Biochemist: The target is an InlB B-repeat-containing protein from Paenibacillus.

Target sequence: MGAANVTLYAKWTLNPTYTVTYNGNGSTGGIAPLDSGTYEVGEAVVVLGQGSLVRTGYTFAGWNTLANGTGTNYAAGATLTMGAANVTLYAKWTPNPSYTVTYNGNGSASGSVPVDSEAYEVGETVNVLDKGTLVKEGHTFAGWNTASDGGGTDYA

Starting minibinder: EERKKRTEELFEKGKKHLQESLKEKNGGKDVILEFVKKTEYSIVYKYDGKYYEIYKSPYEILITEVEL

Structure prediction before any mutation:
């Protein structure tokens, strides 16, 4: 080295960053939320909620790292530790329970019970069908009841 | 001014996200959004007879179908 003053300047490199992307995974409406942030390895990511995503007949059940649900599950609001790769989170959907209404003639002599072929979720309104062609000699139809002895709930 | 630039960047990210989301649902065809209105915190676009509001916050961009 020559006899001269030397100035040294710090050398800096930019750390790589990665993203988290949300996929609706069979949603029937809405748009997946967008996390516009970028994350270094080891940073904590707060997992977003479902945004406006909906899937008719299903309830949102969080996220998974694989579309088929066999990866790692993350609930909305959970913490994900960022690795050295972009992450895609796929919406998980649980089918809503559904139930049927069946009609029983309860000793009717003739006619056909009405058939309600629809399935109903909890809280849905059921428009109870009329007696149709049901006949019980010597009797007048007085509505439906949830018990064969009439001790249940009446529906006209 | 700097806050305004950041807001514009977030709205542009939201617009792109909306376009990509709708493109996926529209068989991969490009999506042309019609500008409707803009406020400090949201921007509304129209596509295929429906309105979409892009709402920005510090940590996320939310897009909701809205009625106007």
């Amino acid at each position: 080295m020559g006899a001269a003053n030397v100035t040294l300047y710090a050398k800096w490199t930019l750390n790589p960053t990665y993203t988290v992307t949300y996929n609706g995974n069979g949603s029937t409406g809405g748009i997946a939320p967008l996390d516009s942030g970028t994350y270094e390895v080891g940073e904590a990511v707060v997992v977003l909620g479902q945004g406006s995503l909906v899937r008719t007949g299903y309830t949102f059940a969080g996220w998974n790292t694989l579309a088929n649900g066999t990866g790692t599950n993350y609930a909305a609001g959970a913490t994900l530790t960022m690795g050295a790769a972009n992450v895609t989170l796929y919406a998980k959907w649980t089918p809503n329970p559904s139930y049927t209404v069946t009609y029983n003639g309860n000793g009717s002599a003739s006619g056909s019970v009405p058939v309600d072929s629809e399935a109903y979720e909890v809280g849905e309104t059921v428009n109870v069908l009329d007696k149709g062609t049901l006949v019980k000699e010597g009797h007048t139809f007085a509505g439906w009841n949830t018990a064969s002895d009439g001790g249940g709930t009446d529906y006209a | 001014e700097e806050r305004k630039k950041r807001t514009e960047e977030l709205f542009e990210k939201g617009k792109k996200h909306l376009q990509e989301s709708l493109k996926e649902k529209n068989g991969g065809k490009d999506v042309i959004l019609e500008f409707v209105k803009k406020t400090e915190y949201s921007i509304v676009y129209k596509y295929d007879g429906k309105y979409y509001e892009i709402y920005k916050s510090p940590y996320e961009i939310l897009i909701t179908e809205v009625e106007l």

Structural biologist: All structures and binding effects here are predicted from computer models of the interface, not measured.

Biochemist: Is this binder improved by changing Lys25 to Tyr and Tyr59 to Asn?

Structural biologist: It appears so; predicted binding rises, making this the current lead. In the binder's helix, Lys25 only hydrogen-bonds to the backbone of target Gly30. Tyr25 lies against target Thr28, Gly29 and Gly30 and hydrogen-bonds to Ser27 and both glycine backbones. Glycines leave room for a flat ring, so this probably matters more than Asn59, which only grazes the target.

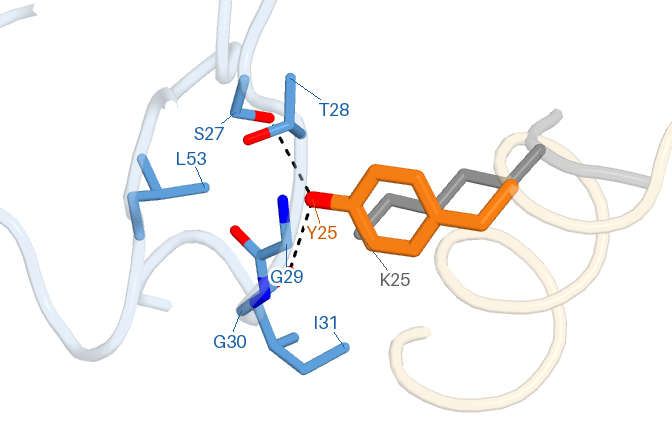
Lys25 to Tyr beside target Ser27 to Ile31, with the old side chain gray, the new one orange and target residues blue. Dashes in these pictures mark polar contacts in a single prediction; some don't hold up in repeat predictions, and the text doesn't count them.

Biochemist: Is it true that Lys13 to Trp with Ser57 to Leu would leave binding unaffected?

Structural biologist: No, predicted binding rises, and both replacements are kept. Helix residue Lys13 hardly reaches target Leu34 and Ser36, whereas the broad tryptophan ring covers Leu34, Asp35 and Ser36. Binder Arg6 and Asn59 also gain hydrogen bonds to target Ser36. Position 57 makes no lasting contact either way, so tryptophan is the likelier contributor.

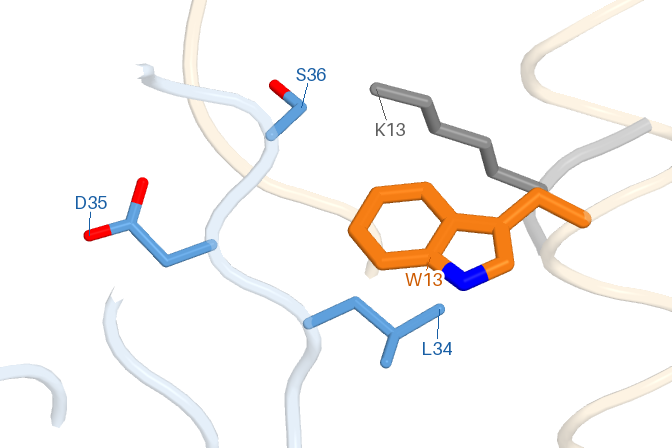
Lys13 to Trp beside target Leu34, Asp35 and Ser36.

Biochemist: How should Tyr25 to Phe with Glu60 to Asp rank against the current lead?

Structural biologist: Far below it in the predictions, with no reliable bound arrangement. Phenylalanine keeps the ring but lacks the hydroxyl available for hydrogen bonding to the target loop. Aspartate shortens a side chain on the binder's fourth strand that rests against target Leu48. Either could be responsible.

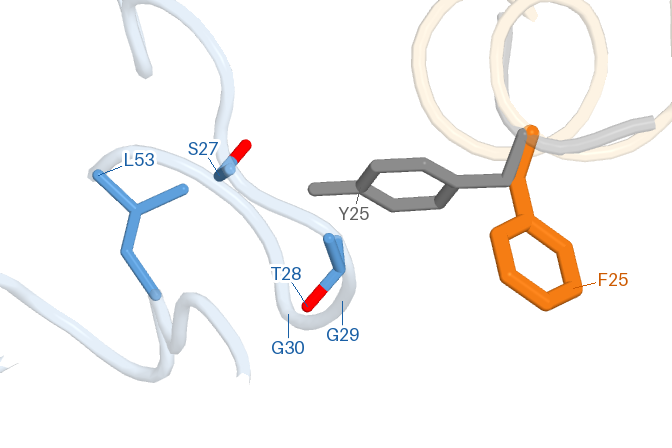
Tyr25 to Phe, laid onto the earlier design's pose, beside target Ser27 to Gly30.

Biochemist: Does Tyr25 to Phe improve the binder when paired with Glu60 to Ser?

Structural biologist: It appears not; predicted binding falls sharply, and the docking is again uncertain. Serine offers even less reach toward target Leu48, so the missing hydroxyl and the shortened strand residue remain entangled.

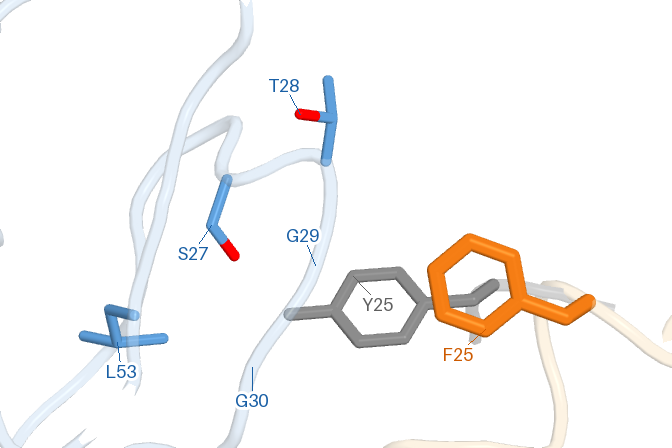
Tyr25 to Phe, overlaid on the earlier design's pose, near target Ser27 to Gly30 and Leu53.

Biochemist: Would Arg6 to Leu and Tyr25 to Thr leave binding unaffected?

Structural biologist: No, it is predicted to drop steeply, and the model cannot place the binder confidently. Leucine cannot reproduce Arg6's hydrogen bond to the backbone of target Ser36. Threonine has a hydroxyl, but is probably too short to span the target loop as tyrosine does.

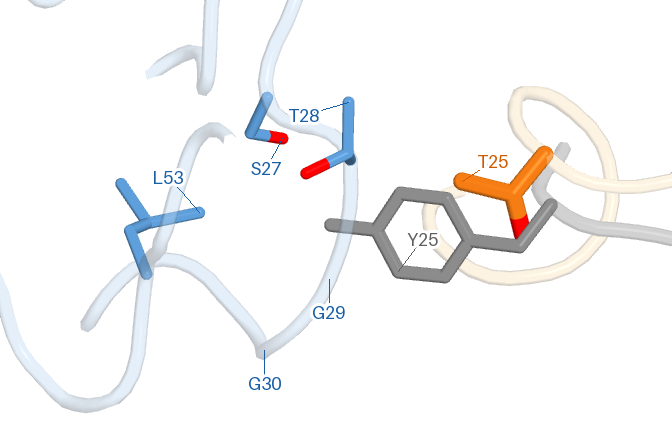
Tyr25 to Thr beside target Ser27 to Gly30.

Biochemist: Where does the mutant with His17 to Trp and Tyr25 to His rank?

Structural biologist: Far below the current lead in predicted binding, without a dependable pose. The binder's His17 hydrogen-bonds to the backbone of target Ala32 and touches Leu34, a space where tryptophan may be too bulky. At position 25, histidine has a polar ring but less reach than tyrosine.

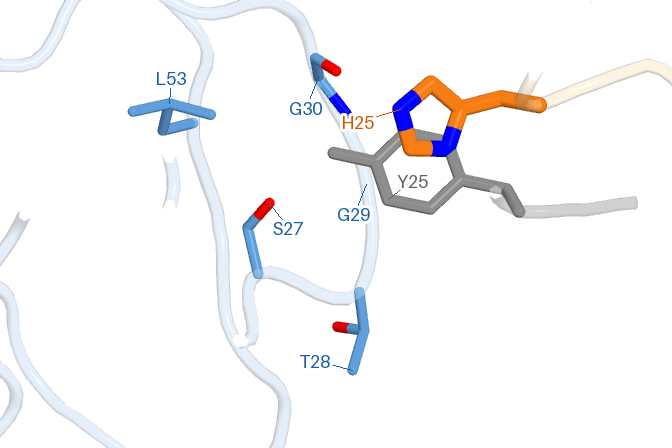
Tyr25 to His beside target Ser27 to Gly30.

Biochemist: Is the binder improved by Tyr25 to Phe with Pro58 to Leu?

Structural biologist: It appears not; modelled binding is much worse, and no convincing complex emerges. Binder Pro58 only brushes target Ser36, though it may shape its own loop. Phenylalanine has now fared badly with different partners, which suggests, without proving, that the tyrosine hydroxyl matters.

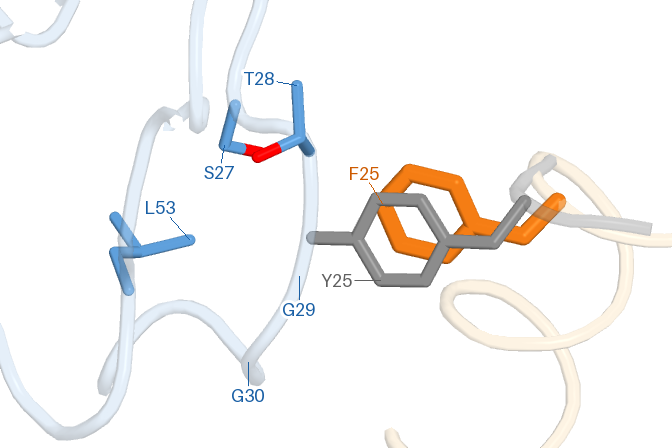
Tyr25 to Phe near target Ser27 to Gly30 and Leu53.

Biochemist: Is binding indifferent to Gly14 to Ala, Ser21 to Thr and Thr64 to Lys together?

Structural biologist: No, it is expected to rise, and this mutant becomes the current lead. Ala14, like the glycine, just skims target Leu34, but may steady the helix. Thr21 adds a methyl group where serine already meets target Ile31, and binder Tyr52 now joins that cluster. Lys64 actually loosens the contact with target Ser52. Better burial of Ile31 is plausible, but no replacement can be credited individually.

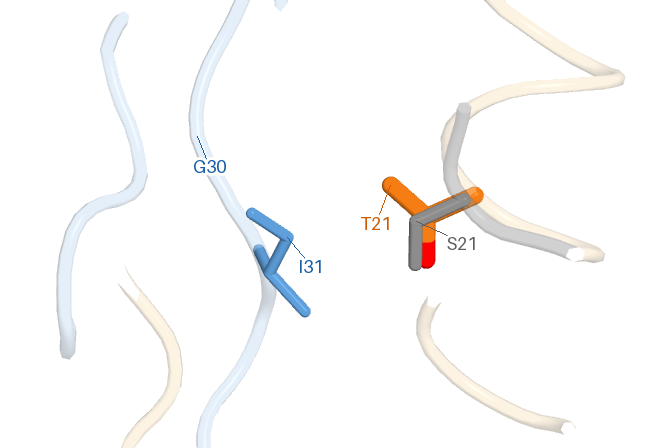
Ser21 to Thr beside target Gly30 and Ile31.

Biochemist: How should Leu18 to Ala with Ile61 to Lys be ranked?

Structural biologist: Far below the current lead, by prediction, and its placement is unreliable. Binder Leu18 presses against target Ile31, while Ile61, on the fourth strand, nestles against target Leu34 and pairs with its backbone. Alanine removes hydrophobic surface and lysine brings charge to a greasy patch, so both contacts probably suffer.

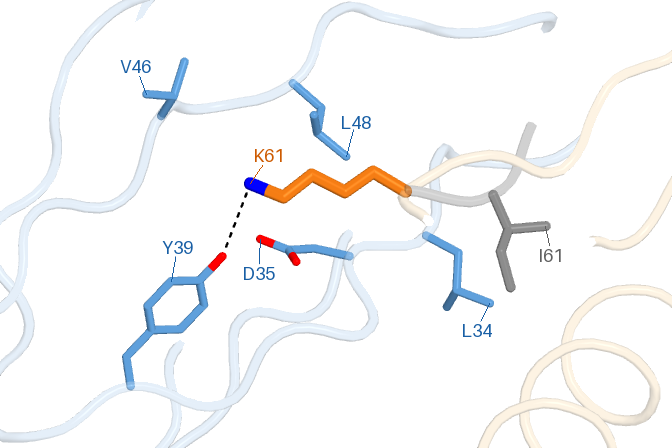
Ile61 to Lys near target Leu34, Asp35, Tyr39, Val46 and Leu48.

Biochemist: Do Ala14 to Met, Leu62 to Met and Ile63 to Thr improve the binder?

Structural biologist: Apparently not; computed binding worsens greatly, with no trustworthy pose. Binder Ile63 leans on target Ile31 and hydrogen-bonds through its backbone to target Ser52; threonine would make that packing smaller and more polar. Met14 might crowd target Leu34, while Leu62 has only a glancing contact with target Pro33 to lose.

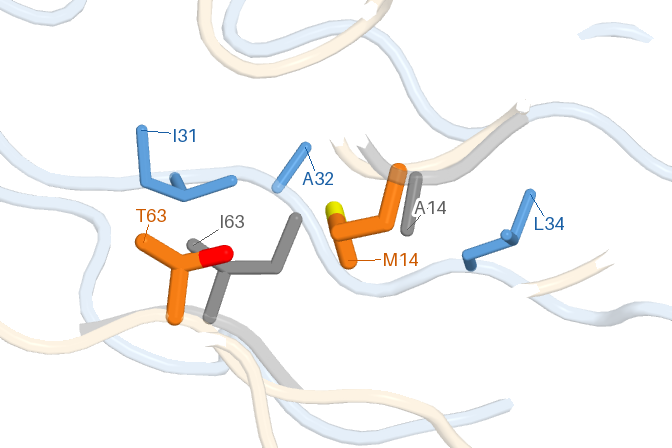
Ile63 to Thr and Ala14 to Met near target Ile31, Ala32 and Leu34.

Biochemist: Would binding be unchanged by Leu10 to Phe, Thr21 to Val and Tyr25 to His?

Structural biologist: No, a large drop is predicted, and the binder's position becomes uncertain. Phenylalanine enlarges the helix residue touching target Ser36, and valine keeps threonine's shape beside target Ile31. I suspect the loss of Tyr25's extensive loop contacts most, though it is not isolated.

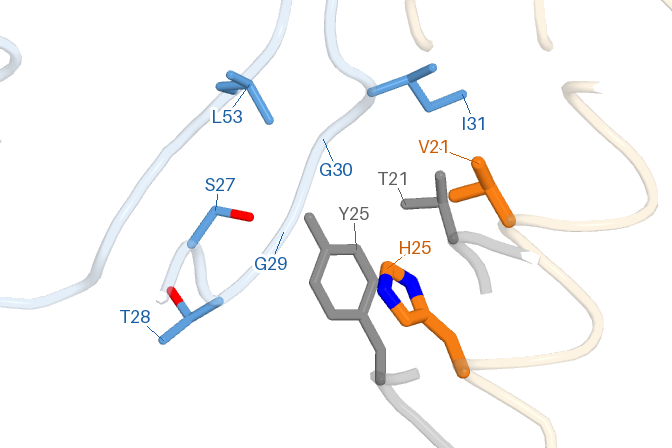
Tyr25 to His and Thr21 to Val near target Ser27 to Ile31.

Biochemist: How does Trp13 to Met with Lys64 to Ile compare with the current lead?

Structural biologist: It ranks below it in predicted binding. Met13 still meets target Leu34 and Ser36 but misses Asp35, and binder Asn59 loses its hydrogen bonds to Ser36. Ile64 gains packing against target Ser52, yet evidently does not compensate. The wide tryptophan ring may help seat the neighboring binder loop.

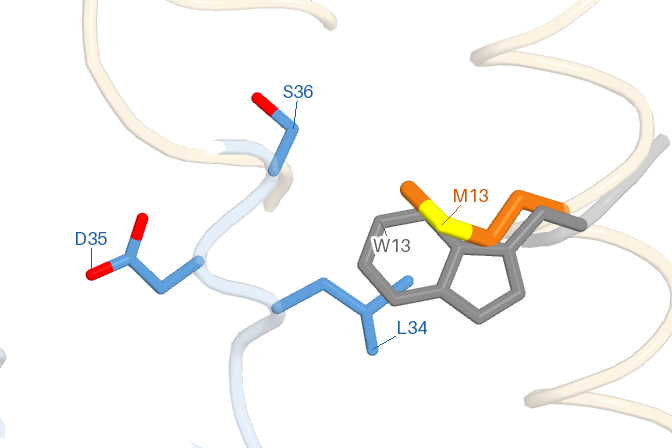
Trp13 to Met beside target Leu34, Asp35 and Ser36.

Biochemist: Is the binder improved by Trp13 to Lys and Asn59 to Glu?

Structural biologist: It appears not; predicted binding is far weaker. Of tryptophan's contacts, lysine keeps only target Leu34. Glu59 merely grazes target Asp35 and Ser36, without the hydrogen bonds, and its negative charge may be unwelcome near the aspartate.

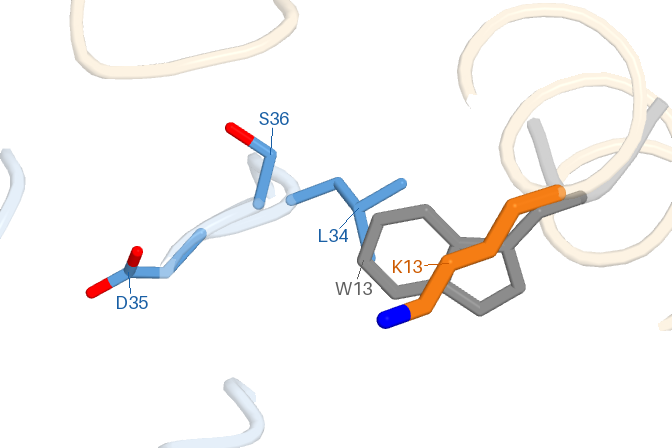
Trp13 to Lys beside target Leu34, Asp35 and Ser36.

Biochemist: Is it true that Ile61 to Leu and Lys64 to Tyr would leave binding unaffected?

Structural biologist: Yes, essentially unaffected in the predictions, so the current lead stays. Leucine, similarly sized and hydrophobic, preserves both the packing and the backbone pairing with target Leu34. Tyr64 settles against target Gly51 and Ser52, and binder Leu62 against target Pro33, but the added contact brings no apparent benefit.

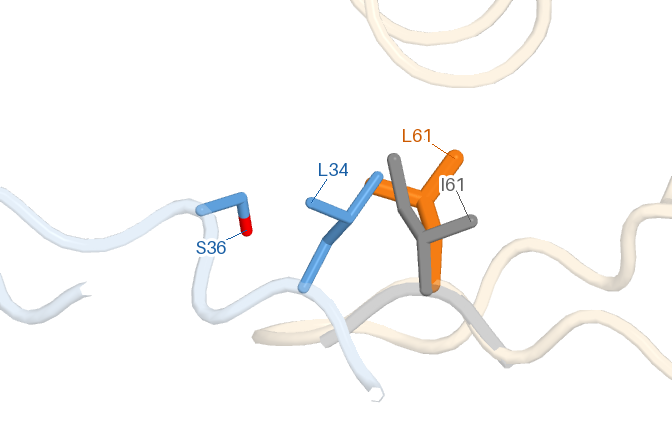
Ile61 to Leu near target Leu34 and Ser36.

Biochemist: How should Asn59 to Tyr with Ile61 to Leu be ranked?

Structural biologist: Level with the current lead in predicted binding, and it is not adopted. Leu61 again keeps the contacts with target Leu34. Tyr59, the starting residue, makes the same hydrogen bonds to target Ser36 as asparagine, presumably because they use the binder's backbone. That points to Tyr25 as the source of the first mutant's gain.

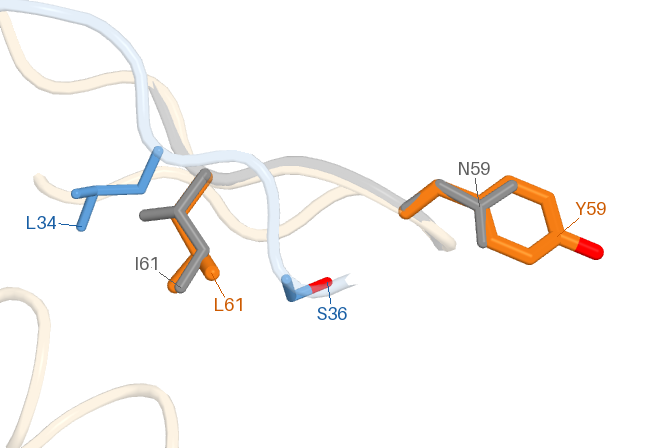
Asn59 to Tyr and Ile61 to Leu near target Leu34 and Ser36.

Biochemist: Do Leu18 to Val, Tyr25 to Arg and Ile61 to His improve the binder?

Structural biologist: It appears not; modelled binding falls a long way, and the binder shifts. Val18 still touches target Ile31, and Arg25 retains the loop hydrogen bonds with less packing. His61, however, loses hold of target Leu34, and although binder Ile63 now meets that residue, Asn59 lets go of target Ser36 and Glu60 of target Leu48. The polar ring at 61 may be what unseats the strand.

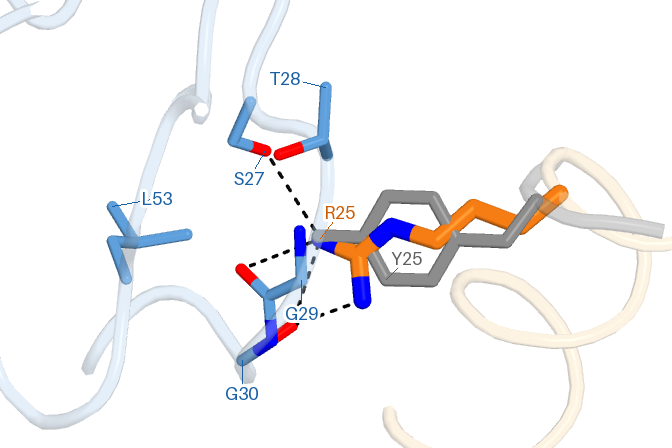
Tyr25 to Arg beside target Ser27 to Gly30.

Biochemist: Would Trp13 to Phe, Leu18 to Ala and Leu62 to Asn leave binding as it is?

Structural biologist: No, it is predicted to drop heavily. The smaller ring of Phe13 reaches only target Leu34, and binder Asn59 again loses its bonds to target Ser36. Ala18 scarcely reaches target Ile31, which also loses binder Tyr52, while Asn62 stays peripheral. Thinner packing at both patches is the likely cause.

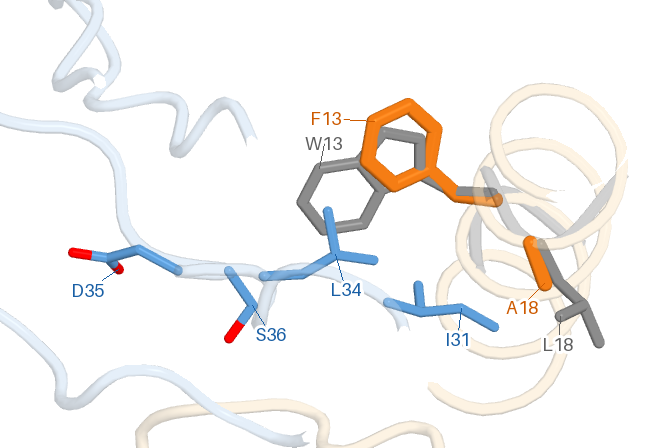
Trp13 to Phe and Leu18 to Ala near target Ile31, Leu34, Asp35 and Ser36.

Biochemist: Which design comes out best overall?

Structural biologist: The one carrying Trp13, Ala14, Thr21, Tyr25, Leu57, Asn59 and Lys64. It has a confidently modelled interface and is predicted to bind far better than the starting design.

Final sequence: EERKKRTEELFEWAKKHLQETLKEYNGGKDVILEFVKKTEYSIVYKYDGKYYEIYKLPNEILIKEVEL

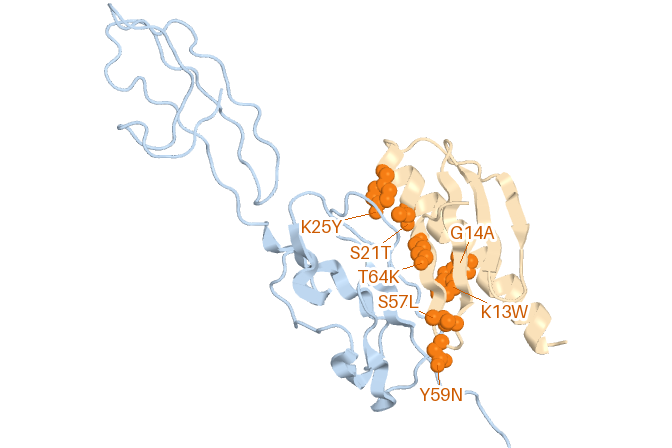
The final complex, with the target pale blue, the binder pale orange and side chains that differ from the start as orange spheres.

Biochemist: What does this target want from a binder?

Structural biologist: The predictions favor gripping the target's loop from Ser27 to Ser36 with a helix and a strand, combining backbone hydrogen bonds with cover for its Ile31 and Leu34. On the binder's helix, they favor Tyr25 for its flat ring and hydroxyl, Trp13 for its breadth across target Leu34 to Ser36, and His17 for bonding to target Ala32.

Binder Leu18, Thr21, Tyr52 and Ile63 enclose target Ile31 with largely nonpolar surfaces. Position 61 suits isoleucine or leucine against target Leu34, and Glu60 supplies reach to target Leu48. Position 59 bonds through its backbone and accepts asparagine or tyrosine, while 64 seems tolerant.

The predictions argue against replacing Tyr25 or Trp13, trimming Leu18, or putting polar or charged side chains at 61 and 63. Since every mutant combines replacements, these preferences remain inferences.